# Side-chain replacements in a nanobody against a copper chaperone

A glutamate at the end of a helix marks the binding site on this target, a copper chaperone from Actinomycetes, represented here by what may be a single domain. Other glutamates surround it, and loops bearing small nonpolar and polar side chains lie alongside. The binder was a nanobody of 118 residues.

Target sequence: MSGCCSTNNAQKNNNAGAYTVVGMTCGHCVTSVTEEVGEIAGVRDVSVDLASGALTFNSDQPVSRDAVNAAVREAGYQLA

Starting nanobody: QVQLVESGGGLVQAGGSLRLSCVVSGSFSTRYVLGWYRQAPGKQRELVAAISSKGNITYVDSVKGRFTISKDNAKKTVYLQMNSLKPEDTADYFCNLRDVGGGYEDVWGQGTQVTVSS

This is the structural model for those sequences.
């Protein structure tokens, strides 16, 4: 129910990202993913949901899937 | 609580060089991104270069090979060396800190003007 509003903001921004992270099983996993994605240049407002694996963010520049994938793998996980 | 102060801007002829400095004061976490952004009149602010706490560096394509970002952890200062300047580099240049480990919103400096004459 509540997910639709986040998606709308991401689409309006054009630089926003929405992905799914696989393999997270604890809260420390969420912190690791949040920090690695947040260190991508220009990325802001990173949100990670442990239960669903949803990863969303805004950015000041376009961010490729490859850049997100690299950050998530640096944290020890995978993109779906 | 965190403050950023830019310096080093000015008027320079095309082909010239400038070095911008940004001194960061206050407390922030060990995980962060320091960046230089610029805004020309009538345009949106755009990323120019960024350096993370781990030393990862990003440049936008228009400045690659001409600009170099670096940091001095002891002085809490980030630099932007701008070489081979072009009139299209004319803009207000802003320093930005994003404290990734602290969850803080972005902190911005007041900006320093760079004007490149042809």
């Amino acid at each position: 129910m509540s997910g639709c509003c986040s998606t709308n903001n991401a689409q309006k921004n054009n630089n926003a990202g929405a992905y799914t992270v696989v393999g997270m099983t604890c809260g420390h996993c969420v912190t690791s993913v949040t920090e690695e994605v947040g260190e991508i240049a220009g990325v802001r407002d990173v949100s990670v949901d442990l239960a669903s694996g949803a990863l969303t963010f805004n950015s000041d520049q376009p961010v490729s899937r490859d850049a997100v994938n690299a950050a998530v793998r640096e944290a020890g996980y995978q993109l779906a | 609580q965190v403050q950023l102060v830019e310096s080093g801007g000015g008027l320079v002829q095309a082909g010239g060089s400038l070095r911008l400095s940004c001194v960061v004061s206050g407390s922030f976490s060990t995980r962060y991104v320091l960046g230089w952004y610029r805004q020309a009149p009538g345009k949106q602010r755009e990323l120019v270069a960024a350096i993370s706490s781990k030393g990862n560096i990003t440049y936008v394509d228009s400045v690659k090979g001409r600009f170099t970002i670096s940091k001095d952890n002891a002085k809490k200062t980030v630099y932007l060396q701008m070489n081979s300047l072009k009139p299209e580099d004319t803009a207000d240049y802003f320093c930005n800190l994003r404290d990734v480990g602290g969850g803080y919103e972005d902190v911005w400096g007041q900006g320093t003007q760079v004007t490149v004459s042809s």

Nothing was measured in the laboratory; all structures and outcomes were computational predictions. Numbering runs sequentially along each chain and follows no antibody scheme.

That central glutamate was target Glu39. In the starting model, binder Arg31 formed salt bridges with it and with Glu35 and Glu36, while binder Val33 and Val100 rested against it. On the target's loops, binder Leu47 lay against Ala41 and Gln61, and binder Tyr37 hydrogen-bonded to Asp60. Each candidate carried replacements in the nanobody and was compared with the baseline, the best design up to that point.

## 1. S52N+T58Y

In CDR2, Ser52 only grazed target Glu39, and Thr58 lay against target Ala41. The pair was predicted to improve binding and became the baseline. Asn52 hydrogen-bonded to the Glu39 backbone, and Tyr58 covered Gln61 as well as Ala41. Both larger side chains probably filled unused space, although their contributions could not be separated.

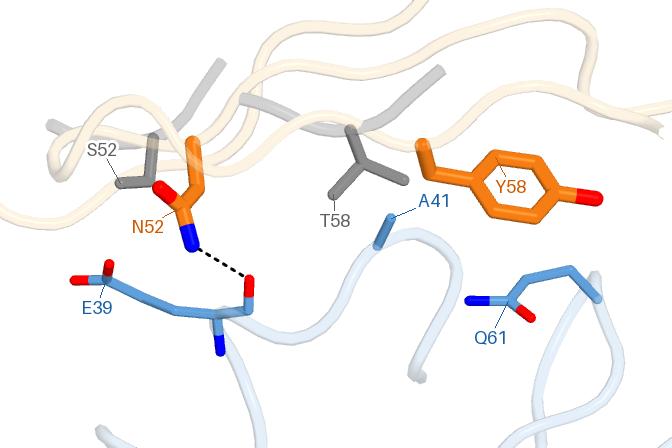
S52N and T58Y with target Glu39, Ala41 and Gln61; old side chains are gray, new ones orange and target residues blue. Throughout, dashed lines are the polar contacts of just the one model drawn; the text goes by what most predictions agree on, which may be fewer bonds.

## 2. Y32N+S53Y

Tyr32 in CDR1 made marginal contact with target Glu39, to which Ser53 in CDR2 hydrogen-bonded. This candidate was expected to reduce affinity sharply. Asn32 had no stable partner. Tyr53 kept a hydrogen bond to Glu39 and binder Lys54 gained a salt bridge there, but binder Arg31 lost its salt bridges to Glu36 and Glu39. The bulky ring may have crowded Arg31 away, though Y32N could also have contributed.

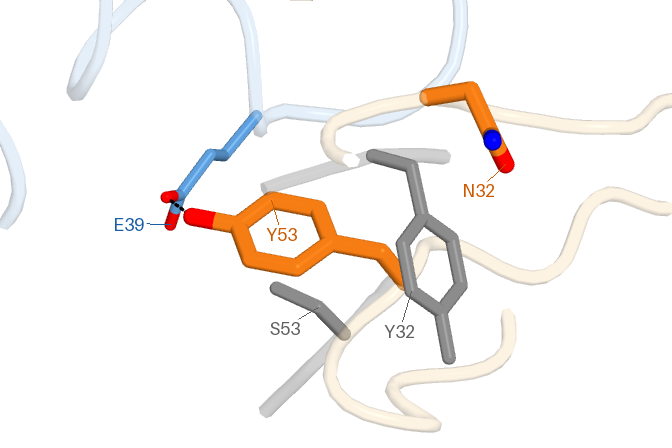
Y32N and S53Y with target Glu39.

## 3. S53N+Y58R

These replacements altered Ser53, which hydrogen-bonded to target Glu39, and Tyr58, which covered target Ala41 and Gln61. Binding was predicted to be severely impaired. No reliable binding arrangement emerged, so the cause was unclear. A charged arginine plausibly suited the small, uncharged Ala41 patch poorly.

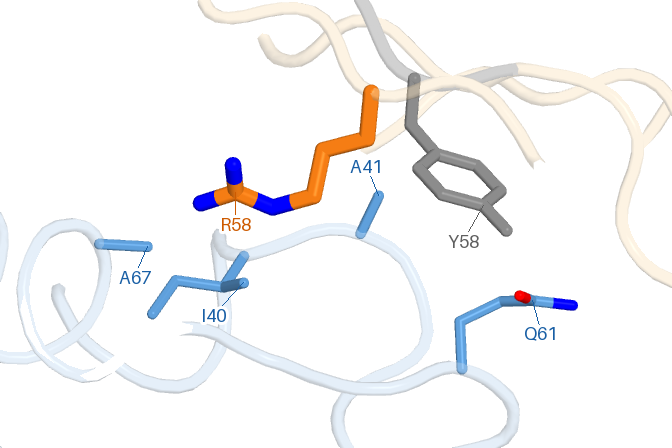
Y58R with target Ile40, Ala41, Gln61 and Ala67.

## 4. K54H+Y58H

Lys54 in CDR2 formed a salt bridge with target Glu36, and Tyr58 rested on target Ala41 and Gln61. The double histidine candidate underperformed in silico. His54 contacted Glu36 through a hydrogen bond, and His58 kept both of the tyrosine's partners. Histidine is mostly neutral and smaller than tyrosine, so lost charge or reduced coverage may have outweighed new contacts that other binder residues made with Glu35 and Glu39.

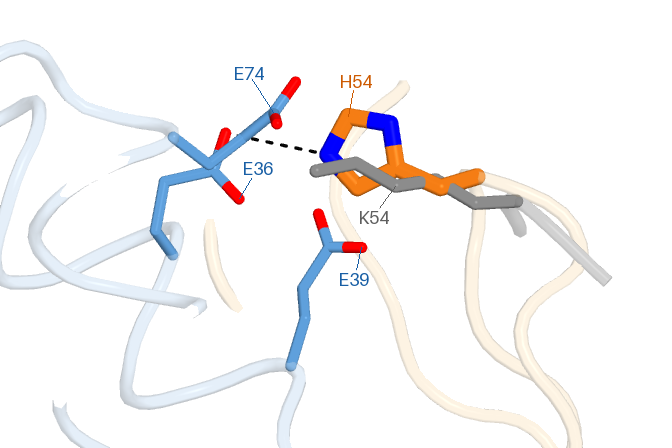
K54H with target Glu36, Glu39 and Glu74.

## 5. N52Y

Asn52 hydrogen-bonded to the backbone of target Glu39. Tyrosine here was expected to reduce affinity greatly. The complex could not be modelled with confidence, but this lone replacement suggested that a large ring could not fit where the compact amide had reached the backbone.

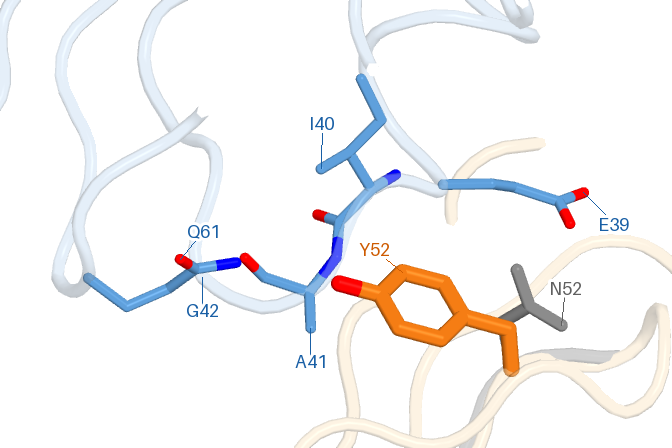
N52Y, superimposed on the baseline pose, with target Glu39, Ile40, Ala41, Gly42 and Gln61.

## 6. Y58S

The Tyr58 ring spanned target Ala41 and Gln61. Serine in its place was predicted to impair binding. Ser58 hydrogen-bonded to Gln61 but no longer covered Ala41, and binder Lys54 gained a salt bridge with target Glu74. These polar gains apparently did not make up for the surface the ring had buried.

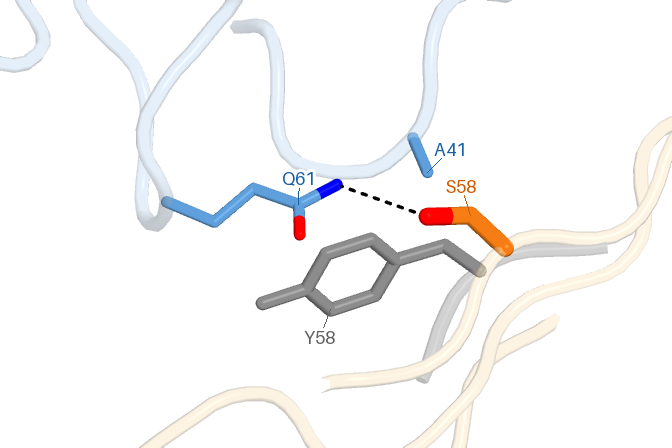
Y58S with target Ala41 and Gln61.

## 7. R98S

Arg98 in CDR3 hydrogen-bonded to the backbone of target Val43 and lay along target Arg44. The serine candidate underperformed by a wide margin in silico, with no dependable model of the complex. Arginine can donate hydrogen bonds to backbone carbonyls from the end of a long side chain, a reach that serine presumably lacked.

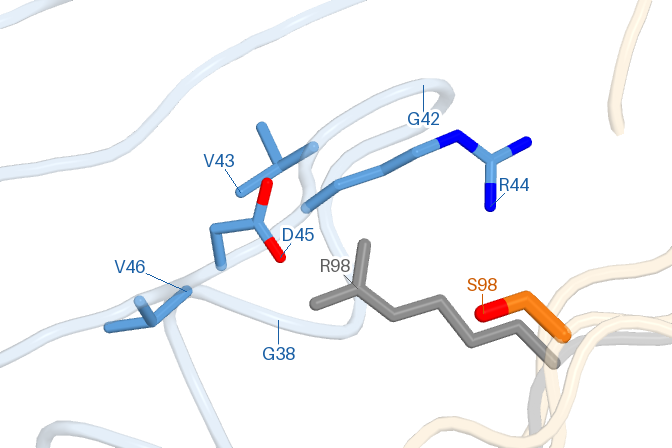
R98S with target Gly38 and the stretch from Gly42 to Val46.

## 8. Y104E

Tyr104 in CDR3 had no consistent contact with the target. Glutamate was expected to enhance affinity, and it was carried into the baseline. Glu104 only brushed target Thr34, Asp45 and Val46, while binder Lys54 gained a salt bridge with target Glu74. Such light contact, partly with another acid, did not explain the gain, which may have been indirect.

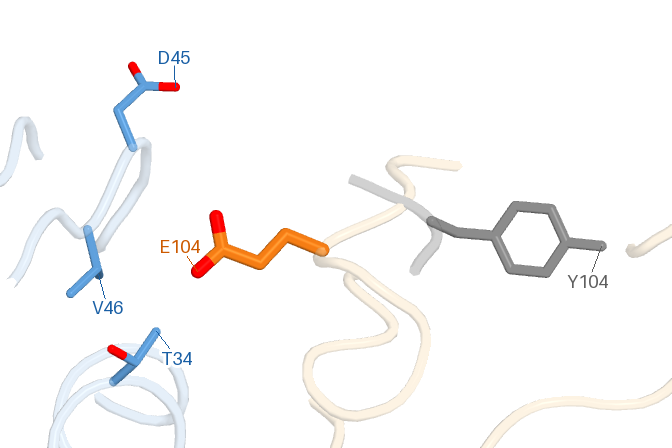
Y104E with target Thr34, Asp45 and Val46, the earlier binder superimposed on the new pose.

## 9. R98S+E104D

Arg98 bonded to the target's Val43 backbone and lay against Arg44 despite their shared charge; Glu104 skimmed target Thr34, Asp45 and Val46. Together, the replacements were predicted to impair binding strongly. Neither shorter side chain held a contact. R98S alone had behaved similarly, so it was probably sufficient to account for the loss.

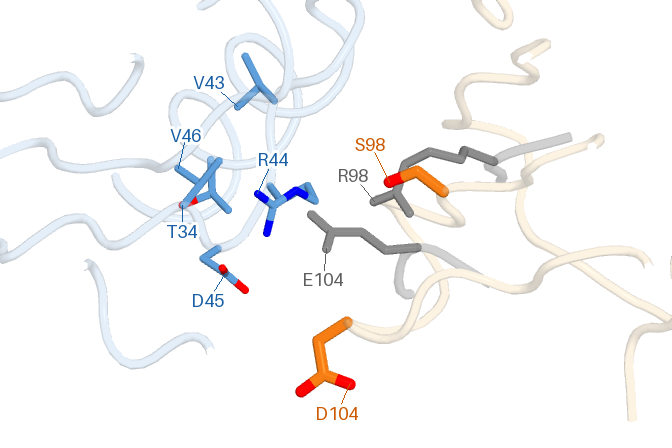
R98S and E104D with target Thr34, Val43, Arg44, Asp45 and Val46.

## 10. N52R+E104N

Asn52 bonded to the target's Glu39 backbone, while Glu104 sat at the rim near target Thr34, Asp45 and Val46. A large reduction in affinity was expected. Arg52 formed salt bridges with Glu36 and Glu39, but the backbone bond was gone and Asn104 found no partner. Binder Ser53 lost its hydrogen bond to Glu39, and binder Lys54 its salt bridge to Glu74. Although complementary in charge, the long arginine may have disturbed its neighbors; E104N was not tested alone.

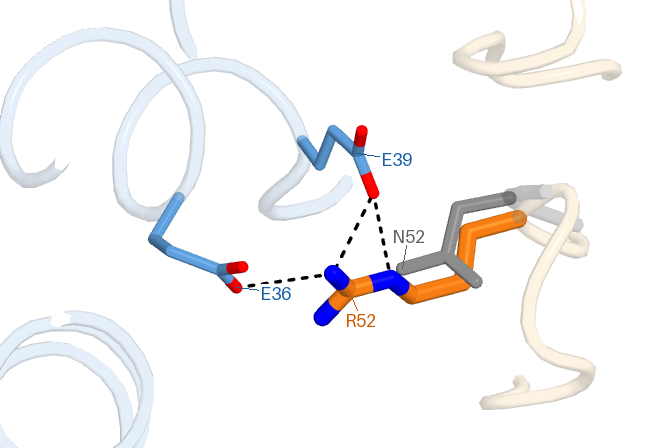
N52R with target Glu36 and Glu39.

## 11. N52Y+R98E

Asn52 and Arg98 both hydrogen-bonded to the target's backbone, at Glu39 and Val43 respectively. This candidate heavily underperformed in silico and gave no credible binding mode. N52Y had already done the same alone, which obscured the effect of R98E. Glutamate might attract target Arg44, but it cannot normally donate a hydrogen bond to a carbonyl.

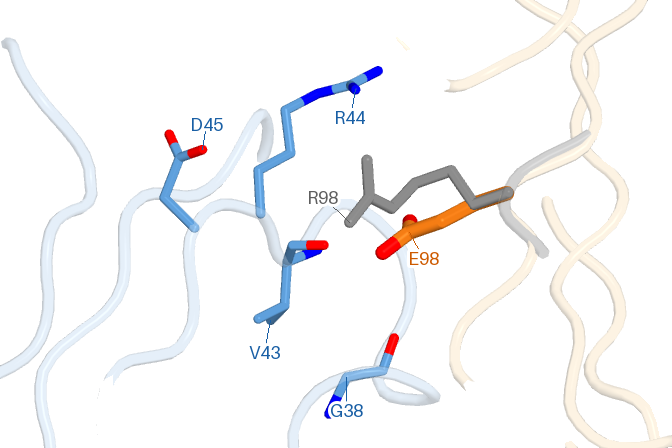
R98E, superimposed on the baseline pose, with target Gly38, Val43, Arg44 and Asp45.

## 12. V33L+N52R

Val33 in CDR1 pressed against target Glu39, whose backbone bonded to Asn52. The combination was predicted to impair binding severely. The nanobody could not be placed reliably. Enlarging both side chains may have overfilled the space around Glu39, although N52R had also appeared in an unfavorable pair without V33L.

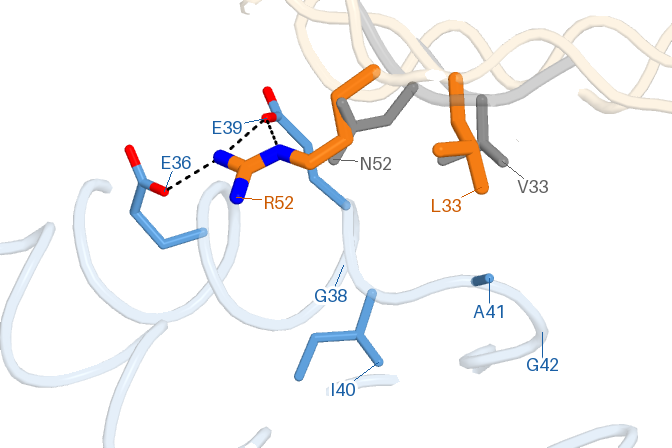
V33L and N52R with target Glu36 and the stretch from Gly38 to Gly42.

## 13. R98F+E104H

Arg98 engaged the target's Val43 backbone and Arg44, and Glu104 lightly touched target Thr34, Asp45 and Val46. Affinity was expected to be much reduced, and the modelled arrangement was uncertain. Phenylalanine offers bulk but no side-chain hydrogen-bond donor, which suggested that size alone could not substitute for arginine. The share of E104H remained unknown.

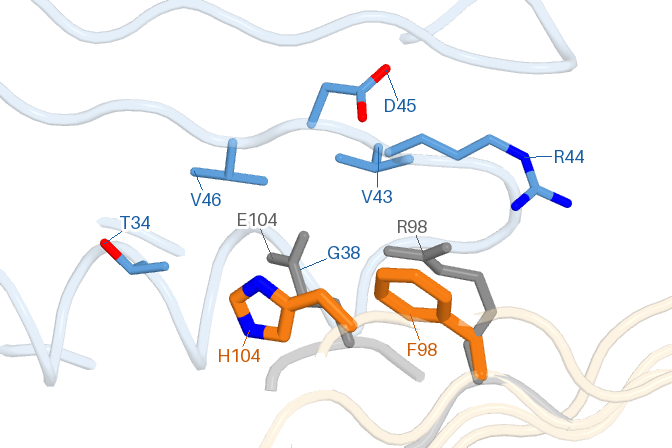
R98F and E104H, superimposed on the baseline pose, with target Thr34, Gly38 and Val43 to Val46.

## 14. Y32R+G101T

Tyr32 in CDR1 grazed target Glu39, and Gly101 in CDR3 grazed target Glu35. This candidate outperformed the baseline in silico and replaced it. Arg32 made no lasting contact, Thr101 lightly touched Thr34 and Glu35, and the backbone of binder Ser53 gained a hydrogen bond to Glu39. Added positive charge near the acidic helix or a stiffer CDR3 could have helped, but the contacts did not settle which.

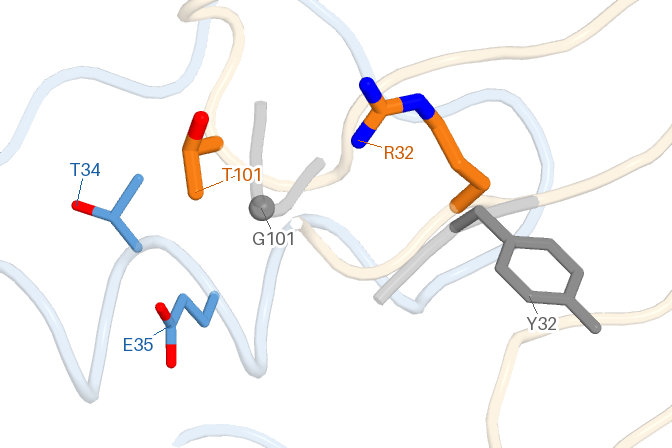
Y32R and G101T with target Thr34 and Glu35, the earlier binder superimposed on the new pose.

## 15. S53D+Y58H

Ser53 hydrogen-bonded to target Glu39 through both side chain and backbone, while Tyr58 covered target Ala41 and Gln61. The pair was predicted to impair binding substantially. His58 retained those partners, but Asp53 lost its bonds and placed a negative charge beside Glu39. Binder Asn52 shifted from the backbone of Glu39 to its side chain. Repulsion was a likely cause, perhaps compounded by the smaller ring at position 58.

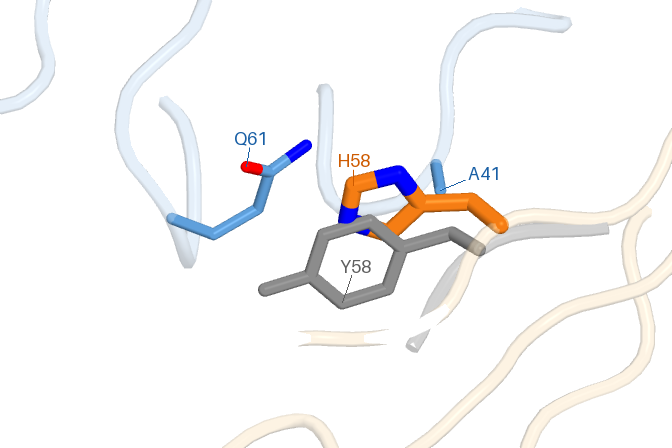
Y58H with target Ala41 and Gln61.

## 16. I57L+G103Y

Neither Ile57 in CDR2 nor Gly103 in CDR3 contacted the target consistently. Affinity was expected to stay about the same, and the baseline was kept. Leu57 and Tyr103 likewise found no partners, presumably because both positions lay outside the interface.

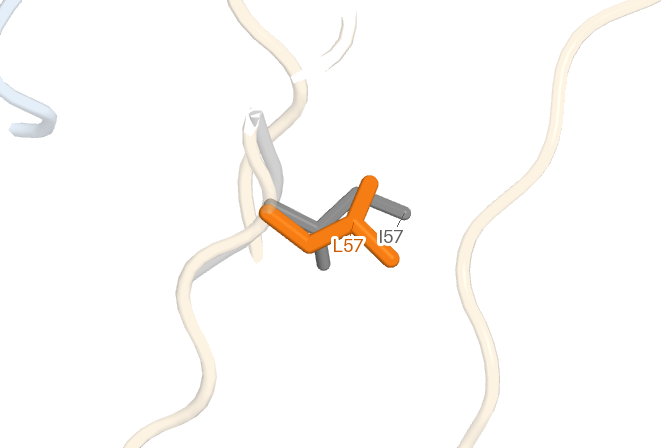
I57L, with no target residue near enough to be drawn.

## 17. G55D+G103Y

Gly55 in CDR2, like Gly103, had no regular partner on the target. The candidate roughly matched the baseline in silico and was not adopted. Neither new side chain engaged the target. Binder Tyr37 lost a hydrogen bond and binder Asp106 a salt bridge, both with target Arg44, while binder Arg98 no longer had that like charge close by. These changes may have been minor or may have offset one another.

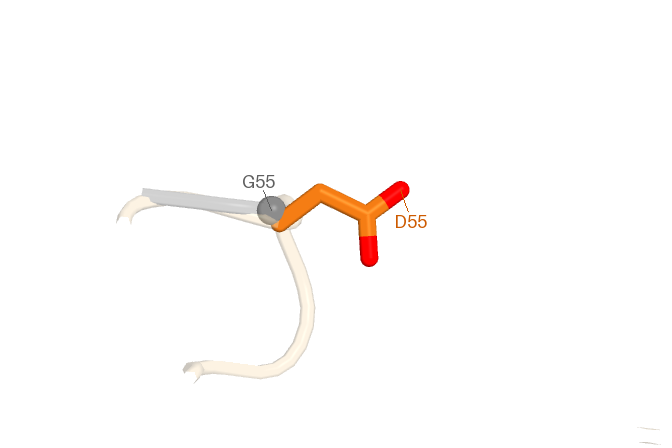
G55D, with no target residue within drawing distance.

## The resulting design and what the target favored

Candidate 14, carrying Y32R+S52N+T58Y+G101T+Y104E, was the best overall. It was predicted to improve binding greatly over the starting nanobody, with moderate confidence in the modelled interface.

Final nanobody: QVQLVESGGGLVQAGGSLRLSCVVSGSFSTRRVLGWYRQAPGKQRELVAAINSKGNIYYVDSVKGRFTISKDNAKKTVYLQMNSLKPEDTADYFCNLRDVTGGEEDVWGQGTQVTVSS

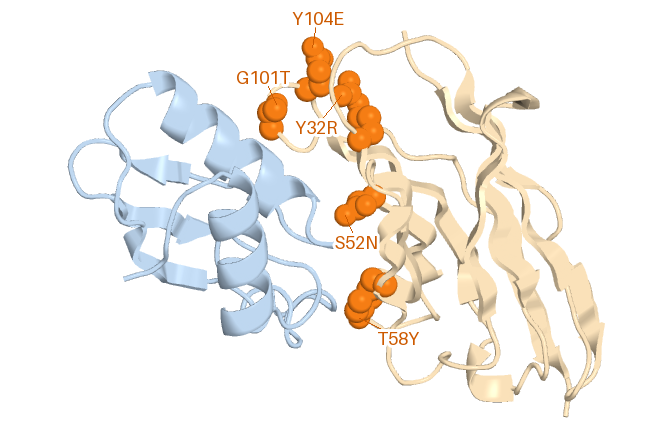
The final complex, with the target pale blue, the nanobody pale orange and side chains that differ from the start as orange spheres.

On the target's acidic helix, the predictions favored positive charge at binder Arg31, paired with Glu35, Glu36 and Glu39, and at binder Lys54, which bridged Glu36 and nearby Glu74. Immediately around Glu39, they favored compact side chains: Asn52 and Ser53 for hydrogen bonds, and Val33 and Val100 for nonpolar contact.

On the target's loops, they favored a broad ring at binder Tyr58, covering Ala41 and Gln61 together with Leu47. They also favored a long hydrogen-bond donor at binder Arg98, which in the final model reached the backbone of Gly38, Ile40 and Val43. Binder Tyr37 and Asp106 added polar contacts with Asp60 or Arg44 but were never varied. Arg32, Thr101 and Glu104 came with predicted gains for unclear reasons, while positions 55, 57 and 103 tolerated the replacements tried.

The predictions argued against bulky residues at position 52, even a positively charged one, and against shrinking Tyr58 or removing Arg98. Judging from paired replacements only, they also disfavored a larger or acidic side chain at position 53.